Interviewer: What is the target, and where does the binder sit on it?

Designer: It is a lysozyme inhibitor LprI family protein from Burkholderia gladioli. The site combines a short exposed strand with neighbouring loops and helices. All structures and outcomes here are model predictions, and none is an experimental measurement.

Interviewer: The target sequence is: MKSVRGRALLTFAVFATDFVAGVSEVPAAGFDCRYAKSHVEKLICADTELSRLDSKLKDLFVKVQNETSGHDGETGTLIDPIGDEQRQWRETVRDRCPDASCLRKAYDARIRQVQEKWSEVLR

The starting minibinder, 86 residues long, is: SEEEKKKKVKEFTKLAIKIIEEHLKKYPDDEKAKLYYKLLKGIKNMDGGIKYQYYVAYEAFNLIEEIRNNKEAQELYKELKELFKQ

In silico complex, binder last:
Amino acid sequence: MKSVRGRALLTFAVFATDFVAGVSEVPAAGFDCRYAKSHVEKLICADTELSRLDSKLKDLFVKVQNETSGHDGETGTLIDPIGDEQRQWRETVRDRCPDASCLRKAYDARIRQVQEKWSEVLR
Amino acid sequence: SEEEKKKKVKEFTKLAIKIIEEHLKKYPDDEKAKLYYKLLKGIKNMDGGIKYQYYVAYEAFNLIEEIRNNKEAQELYKELKELFKQ
């Protein structure tokens, strides 16, 4: 009875875990796959490893961006170097890939590049 | 402290701009020097992003060492590097 009451609270958390259980079957991409529109985005969402790589890159990106973005003190213009790099990489590398094999190589190379360039930020 | 980091980065940035500007007067077609001159000018008045400002300072220092050793730059960069290790 007392143990069941404590487990009833954990059962309420298990109800929340049931909500989370849907996450375990969804690829772990760094964007919401319900809104994947491009062929590349759909390939990423359909491939568990690509989704993991995208999420890994997203985590690195956010960490670096938080430490490296700022504003021009005179104009207020955003200065976001890794944001600029990421857009350039997506447009000229990622979005030019025809298949998952190309995408895996592109993500592996980009992750290494970010880790190397921004190692002092990531320490 | 963060204020010390900000002050030291700005000090180094001003010196690096001067050194690279002098170099570009003699070698106006040095594309690497033009790149870091532009980056240094971009961070000169920057608020926030202190680790990016340090990255640009680091790259600029490496360029200055390639151009011609500069004792003032070496001393100032040493202080900057020690601050960013903390």
């Amino acid at each position: 009875m007392k143990s069941v009451r404590g487990r009833a609270l954990l059962t309420f958390a298990v109800f929340a875990t049931d909500f989370v259980a849907g996450v375990s079957e969804v690829p772990a991409a760094g964007f919401d796959c319900r809104y994947a529109k491009s062929h590349v985005e759909k390939l990423i969402c359909a491939d568990t490893e690509l989704s993991r790589l995208d999420s890994k890159l997203k985590d690195l990106f956010v960490k670096v961006q938080n430490e490296t973005s700022g504003h021009d003190g005179e104009t207020g213009t955003l200065i976001d170097p890794i944001g600029d790099e990421q857009r350039q990489w997506r447009e000229t590398v990622r979005d030019r890939c025809p298949d998952a094999s190309c995408l895996r190589k592109a993500y592996d190379a980009r992750i290494r590049q970010v880790q190397e360039k921004w190692s002092e930020v990531l320490r | 402290s963060e204020e010390e980091k900000k002050k030291k980065v700005k000090e180094f940035t001003k010196l690096a701009i001067k050194i690279i500007e002098e170099h570009l007067k003699k070698y106006p077609d040095d594309e690497k020097a033009k790149l870091y001159y532009k980056l240094l000018k971009g961070i000169k008045n920057m608020d926030g992003g202190i680790k990016y400002q340090y990255y640009v300072a680091y790259e600029a220092f490496n360029l200055i060492e390639e151009i011609r050793n500069n004792k003032e730059a070496q001393e100032l960069y040493k202080e900057l590097k020690e601050l960013f290790k903390q």

The first step mutates the binder with M46V/Y55F/F84L. What do those residues touch?

Designer: Loop residue M46 rests on target G70 and I79, Y55 in helix 3 meets target K117 and W118, and F84 grazes target R123. The calculation strongly disfavors the mutations and finds no reliable binding arrangement. Valine may be too short to replace methionine.

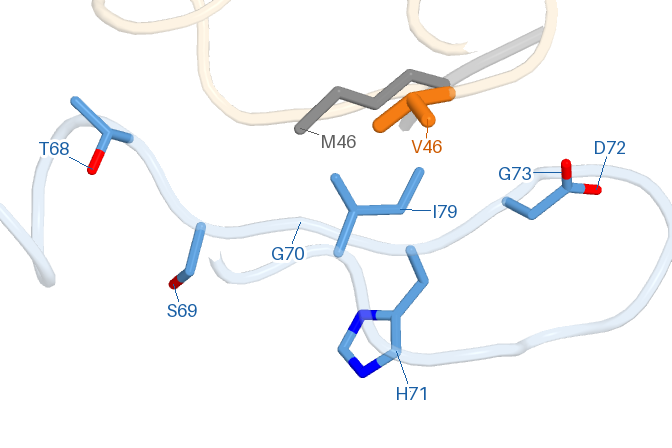
M46V near target G70 and I79, with old side chains gray, new ones orange and target residues blue. Each close-up shows one of several predicted models, with close polar atoms joined by dashes; some don't hold up in repeat predictions, and the text doesn't count them.

Interviewer: What about D47E/I50L/Y55F?

Designer: D47 makes a backbone hydrogen bond with target H71, I50 brushes target E67, and Y55 lies against target K117 and W118. This step is predicted to boost binding and becomes the parent sequence. Those contacts persist, and the longer E47 also reaches target G73, which may help. Y55F was evidently not enough by itself to explain the previous loss.

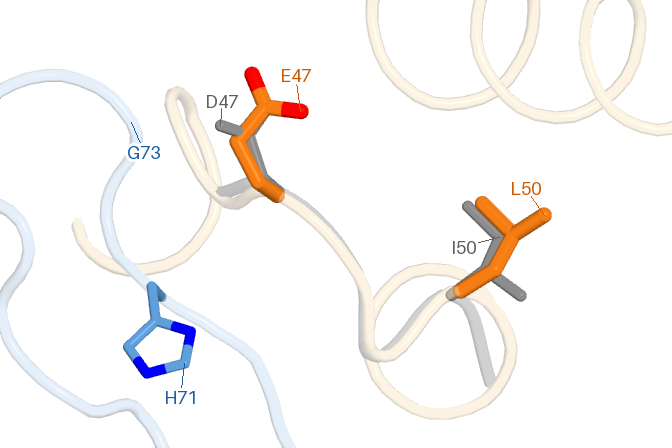
D47E/I50L with target H71 and G73.

Interviewer: How does N45K/M46F/K51E fare?

Designer: N45 bonds to the backbone of target G73 and touches target E74, M46 covers target G70 and I79, and K51 meets target E67 and V121. The step is predicted to be severely damaging, leaving the complex uncertain. Glutamate at 51 could repel target E67.

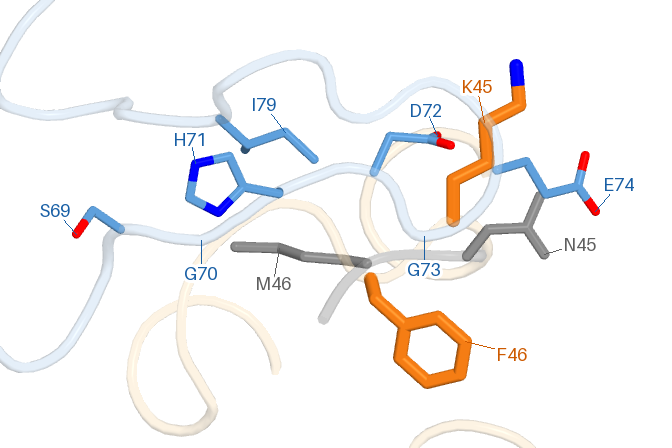
N45K/M46F near target G70, G73, E74 and I79.

Interviewer: And N45L/M46E/G48N?

Designer: N45 and M46 hold the same contacts, while G48 skims target S69 and G70. Predicted binding diminishes sharply, with no dependable placement. A charge beside the nonpolar target I79 may be costly, as may losing a flexible loop glycine.

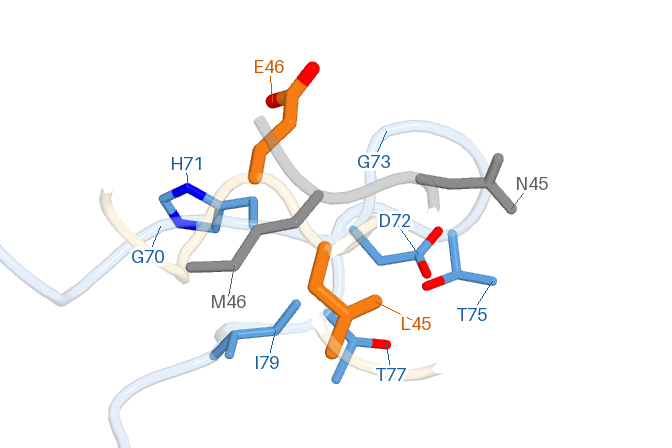
N45L/M46E near target G70, G73 and I79.

Interviewer: What happens with G42L/K51M?

Designer: G42, in helix 2, hardly reaches target D72 and I79, and K51 leans on target E67 and V121. The calculation favors the pair, so both enter the parent sequence. L42 now nestles against target I79. M51 keeps lysine's contacts, adds target E120 and forms a backbone hydrogen bond with target E67. Added nonpolar contact probably outweighs N45 losing touch with target E74.

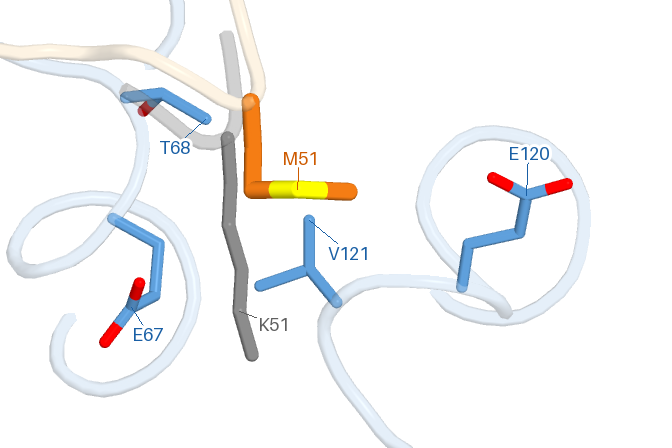
K51M among target E67, T68, E120 and V121.

Interviewer: Next is H23Y/Y58K/F61Y.

Designer: None of the three old residues has a lasting target contact. The step is predicted to be advantageous, and all three carry forward. K58 forms a salt bridge with target E120, the likeliest reason, though the two new tyrosines could act indirectly from outside the interface.

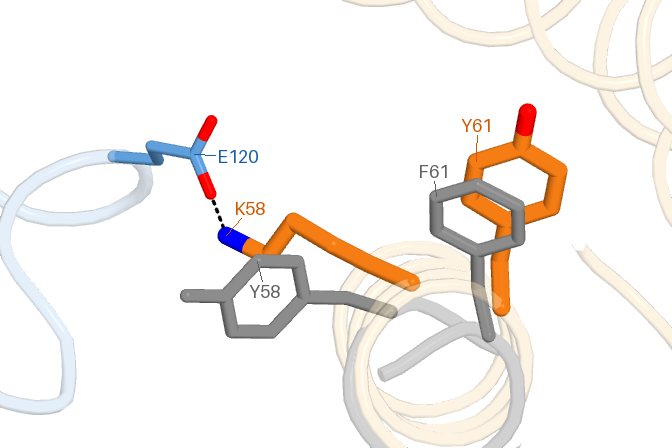
Y58K/F61Y with target E120.

Interviewer: What does M46G/M51Y do?

Designer: M46 sits over target G70 and I79, and M51 spans target E67, E120 and V121. Replacing them is predicted to diminish binding greatly, and no trustworthy complex emerges. Glycine removes a side chain altogether, while tyrosine may fit poorly where a flexible chain lay.

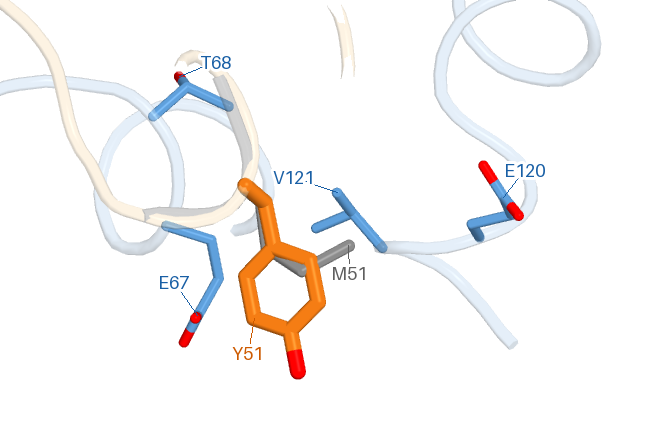
M51Y near target E67, E120 and V121.

Interviewer: And M46L/L50E/Y52E?

Designer: Besides M46's contacts, L50 grazes target E67 and Y52 rests against target T68 and P81. The set is heavily disfavored by the calculation, with the binder's position unresolved. Losing the ring against proline and adding acids near target E67 are both plausible causes, so leucine at 46 cannot be judged separately.

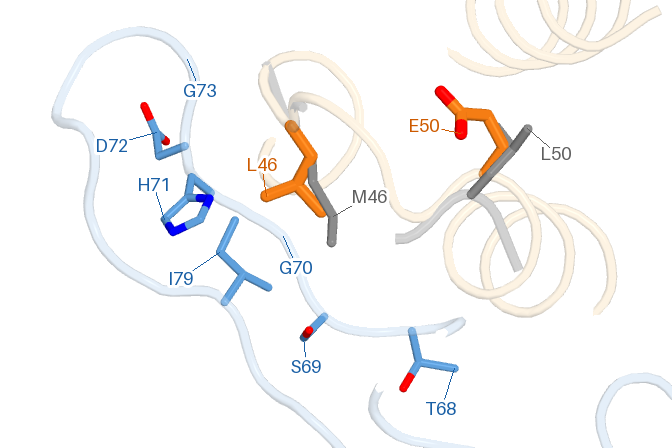
M46L/L50E near target S69, G70 and I79.

Interviewer: How about L50Y/Y54N/F55Y?

Designer: L50 and Y54 only brush target E67 and E120 respectively, while F55 presses on target K117 and W118. This is predicted to be damaging, though the complex still forms. The contacts stay essentially the same and do not explain the decline.

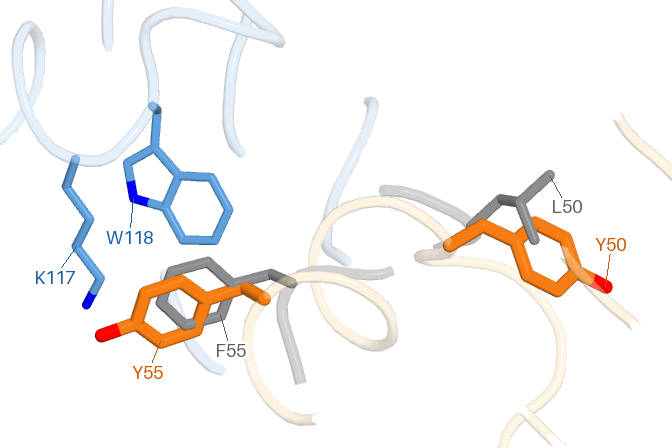
L50Y/F55Y with target K117 and W118.

Interviewer: What follows from Y52R/F55V?

Designer: Y52 covers target T68 and P81, and F55 covers target K117 and W118. The calculation disfavors this by a wide margin and cannot place the binder reliably. Both rings disappear, presumably taking away broad surfaces suited to proline and tryptophan.

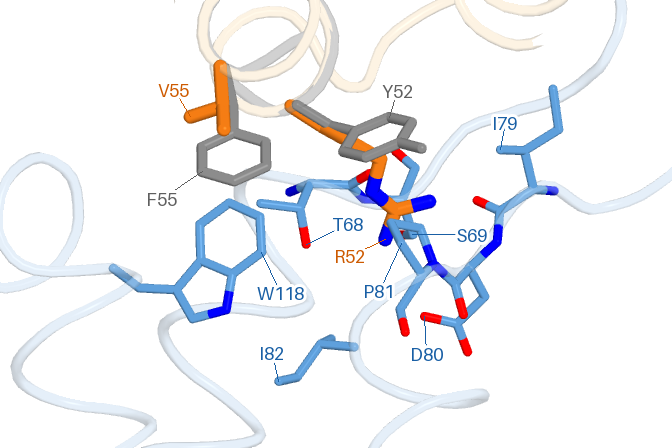
Y52R/F55V near target T68, P81 and W118.

Interviewer: And T13I/A57S?

Designer: T13 in helix 1 and A57 in helix 3 have no persistent target contact. The pair is predicted to be very damaging, with no credible binding arrangement. Interface contacts offer no explanation, but the binder's own fold may be disturbed.

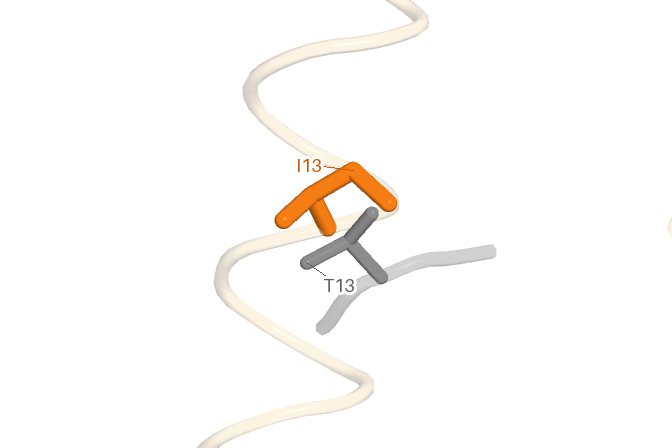
T13I, with no target residue close enough to be drawn.

Interviewer: What about M46H/G49Y/L50K?

Designer: M46 contacts target G70 and I79, G49 makes a backbone hydrogen bond with target S69, and L50 skims target E67. Binding is predicted to diminish steeply, and the docking becomes uncertain. A large ring at 49 may crowd the closely paired backbones.

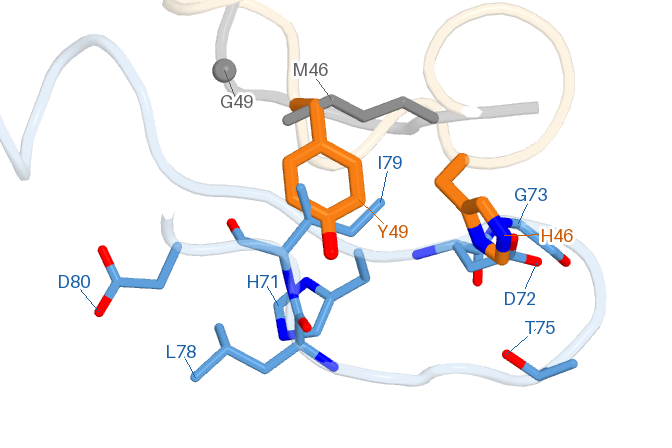
M46H/G49Y near target H71, D72 and I79.

Interviewer: How does L42M/M51K compare with the parent sequence?

Designer: L42 touches target I79, and M51 touches target E67, E120 and V121. The calculation disfavors the pair. M42 still reaches target I79, Y52 gains target W118, and K51 forms a salt bridge with target E67. However, position 51 loses its backbone bond and its contact with target E120. Methionine's fit may matter more than the charge pair, though position 42 changes too.

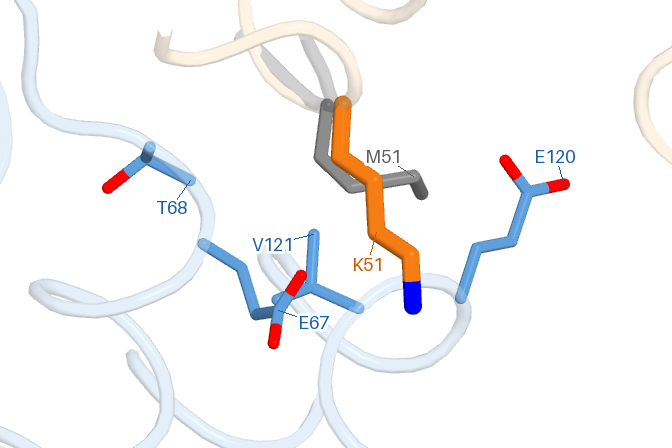
M51K among target E67, T68, E120 and V121.

Interviewer: Then comes N45T/E47L/K58E.

Designer: N45 and E47 bond to the backbones of target G73 and H71 respectively, E47 also touches target G73, and K58 pairs with target E120. The step is predicted to be highly damaging, without a convincing complex. Reversing the charge at 58 probably turns attraction into repulsion.

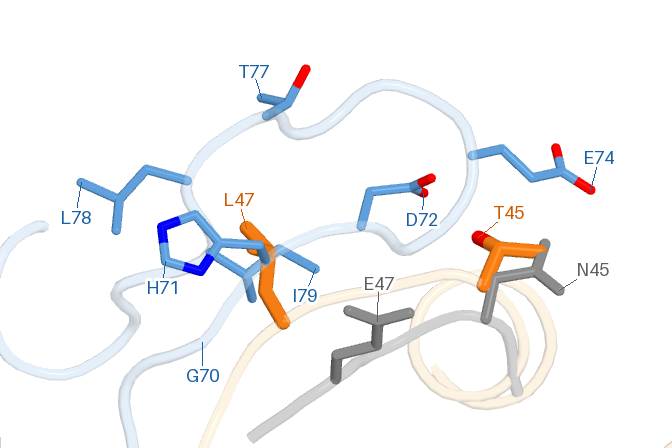
N45T/E47L near target H71, D72 and E74.

Interviewer: What does L42A/E47Y/G49S bring?

Designer: L42 lies on target I79, E47 meets target H71 and G73, and G49 bonds to target S69. The mutations are predicted to diminish binding substantially. Both loop backbone bonds survive, Y47 spreads over target H71 through G73, and S49 touches target T68 and bonds to the backbone of target E67. N45 and Y52 also gain contacts. Yet A42 scarcely reaches target I79 and M51 loses target E67, losses that may outweigh those gains.

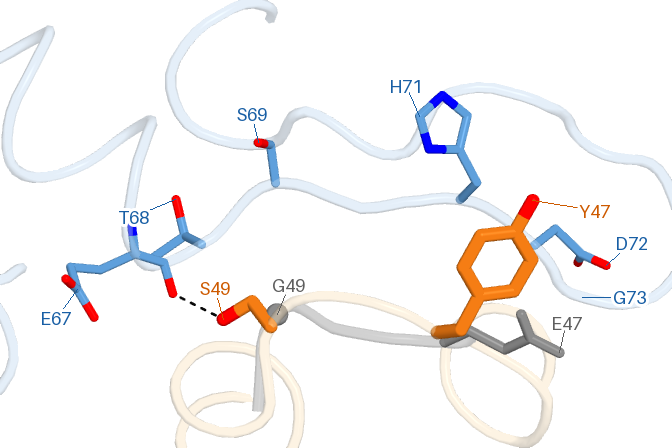
E47Y/G49S with target E67 through S69 and H71 through G73.

Interviewer: And E47S/F55D?

Designer: E47 contacts target H71 and G73, and F55 contacts target K117 and W118. The pair is strongly disfavored by the calculation, which settles on no reliable placement. Aspartate could in principle pair with lysine, but it likely makes a poor partner for tryptophan.

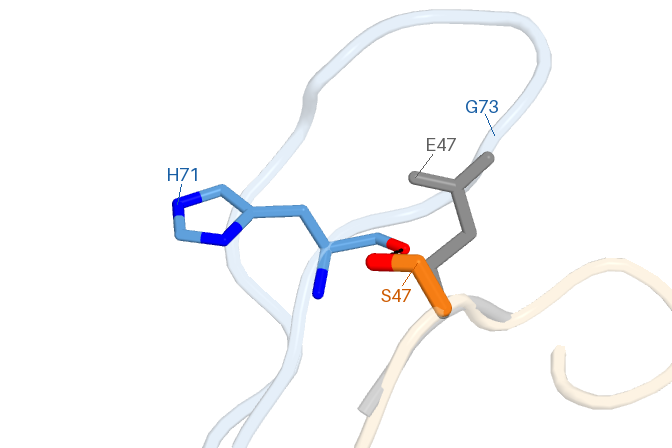
E47S with target H71 and G73.

Interviewer: What about N45I/M46Q/F55K?

Designer: N45 bonds to target G73, M46 lies over target G70 and I79, and F55 rests on target K117 and W118. A large loss of binding is predicted, and the complex is ill defined. Two nonpolar contacts turn polar, and lysine may repel target K117.

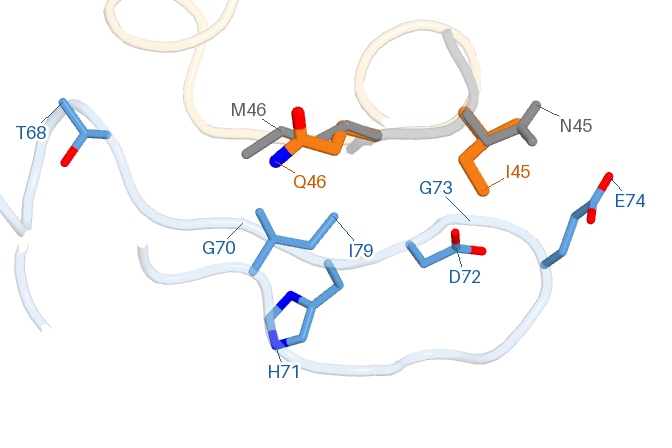
N45I/M46Q near target G70, G73, E74 and I79.

Interviewer: Which design comes out best overall?

Designer: The parent sequence carrying H23Y/G42L/D47E/I50L/K51M/Y55F/Y58K/F61Y. It is predicted to bind far better than the start, with a confidently modelled interface.

Its sequence is: SEEEKKKKVKEFTKLAIKIIEEYLKKYPDDEKAKLYYKLLKLIKNMEGGLMYQYFVAKEAYNLIEEIRNNKEAQELYKELKELFKQ

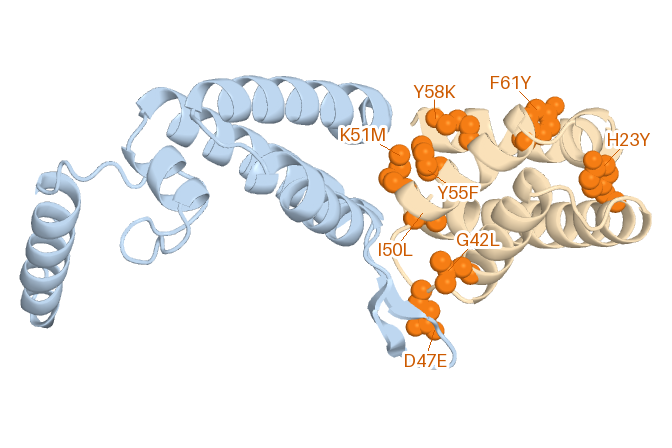
The final complex, with the target pale blue, the binder pale orange and side chains that differ from the start as orange spheres.

Interviewer: So what does this target want from a binder?

Designer: The predictions favor backbone pairing of binder N45, E47 and G49 with target G73, H71 and S69, with glycine probably leaving the room needed at 49. Around that, they favor nonpolar L42 and M46 against target I79, and flexible M51 across target E67, E120 and V121. They favor aromatic Y52 against target T68 and P81, aromatic F55 against target K117 and W118, and positive K58 facing target E120.

They argue against replacing M46, removing the rings at 52 and 55, placing acids at 51 or 58, or assuming that residues away from the interface are free to change. Every step combines mutations, so these preferences for single positions remain inferences.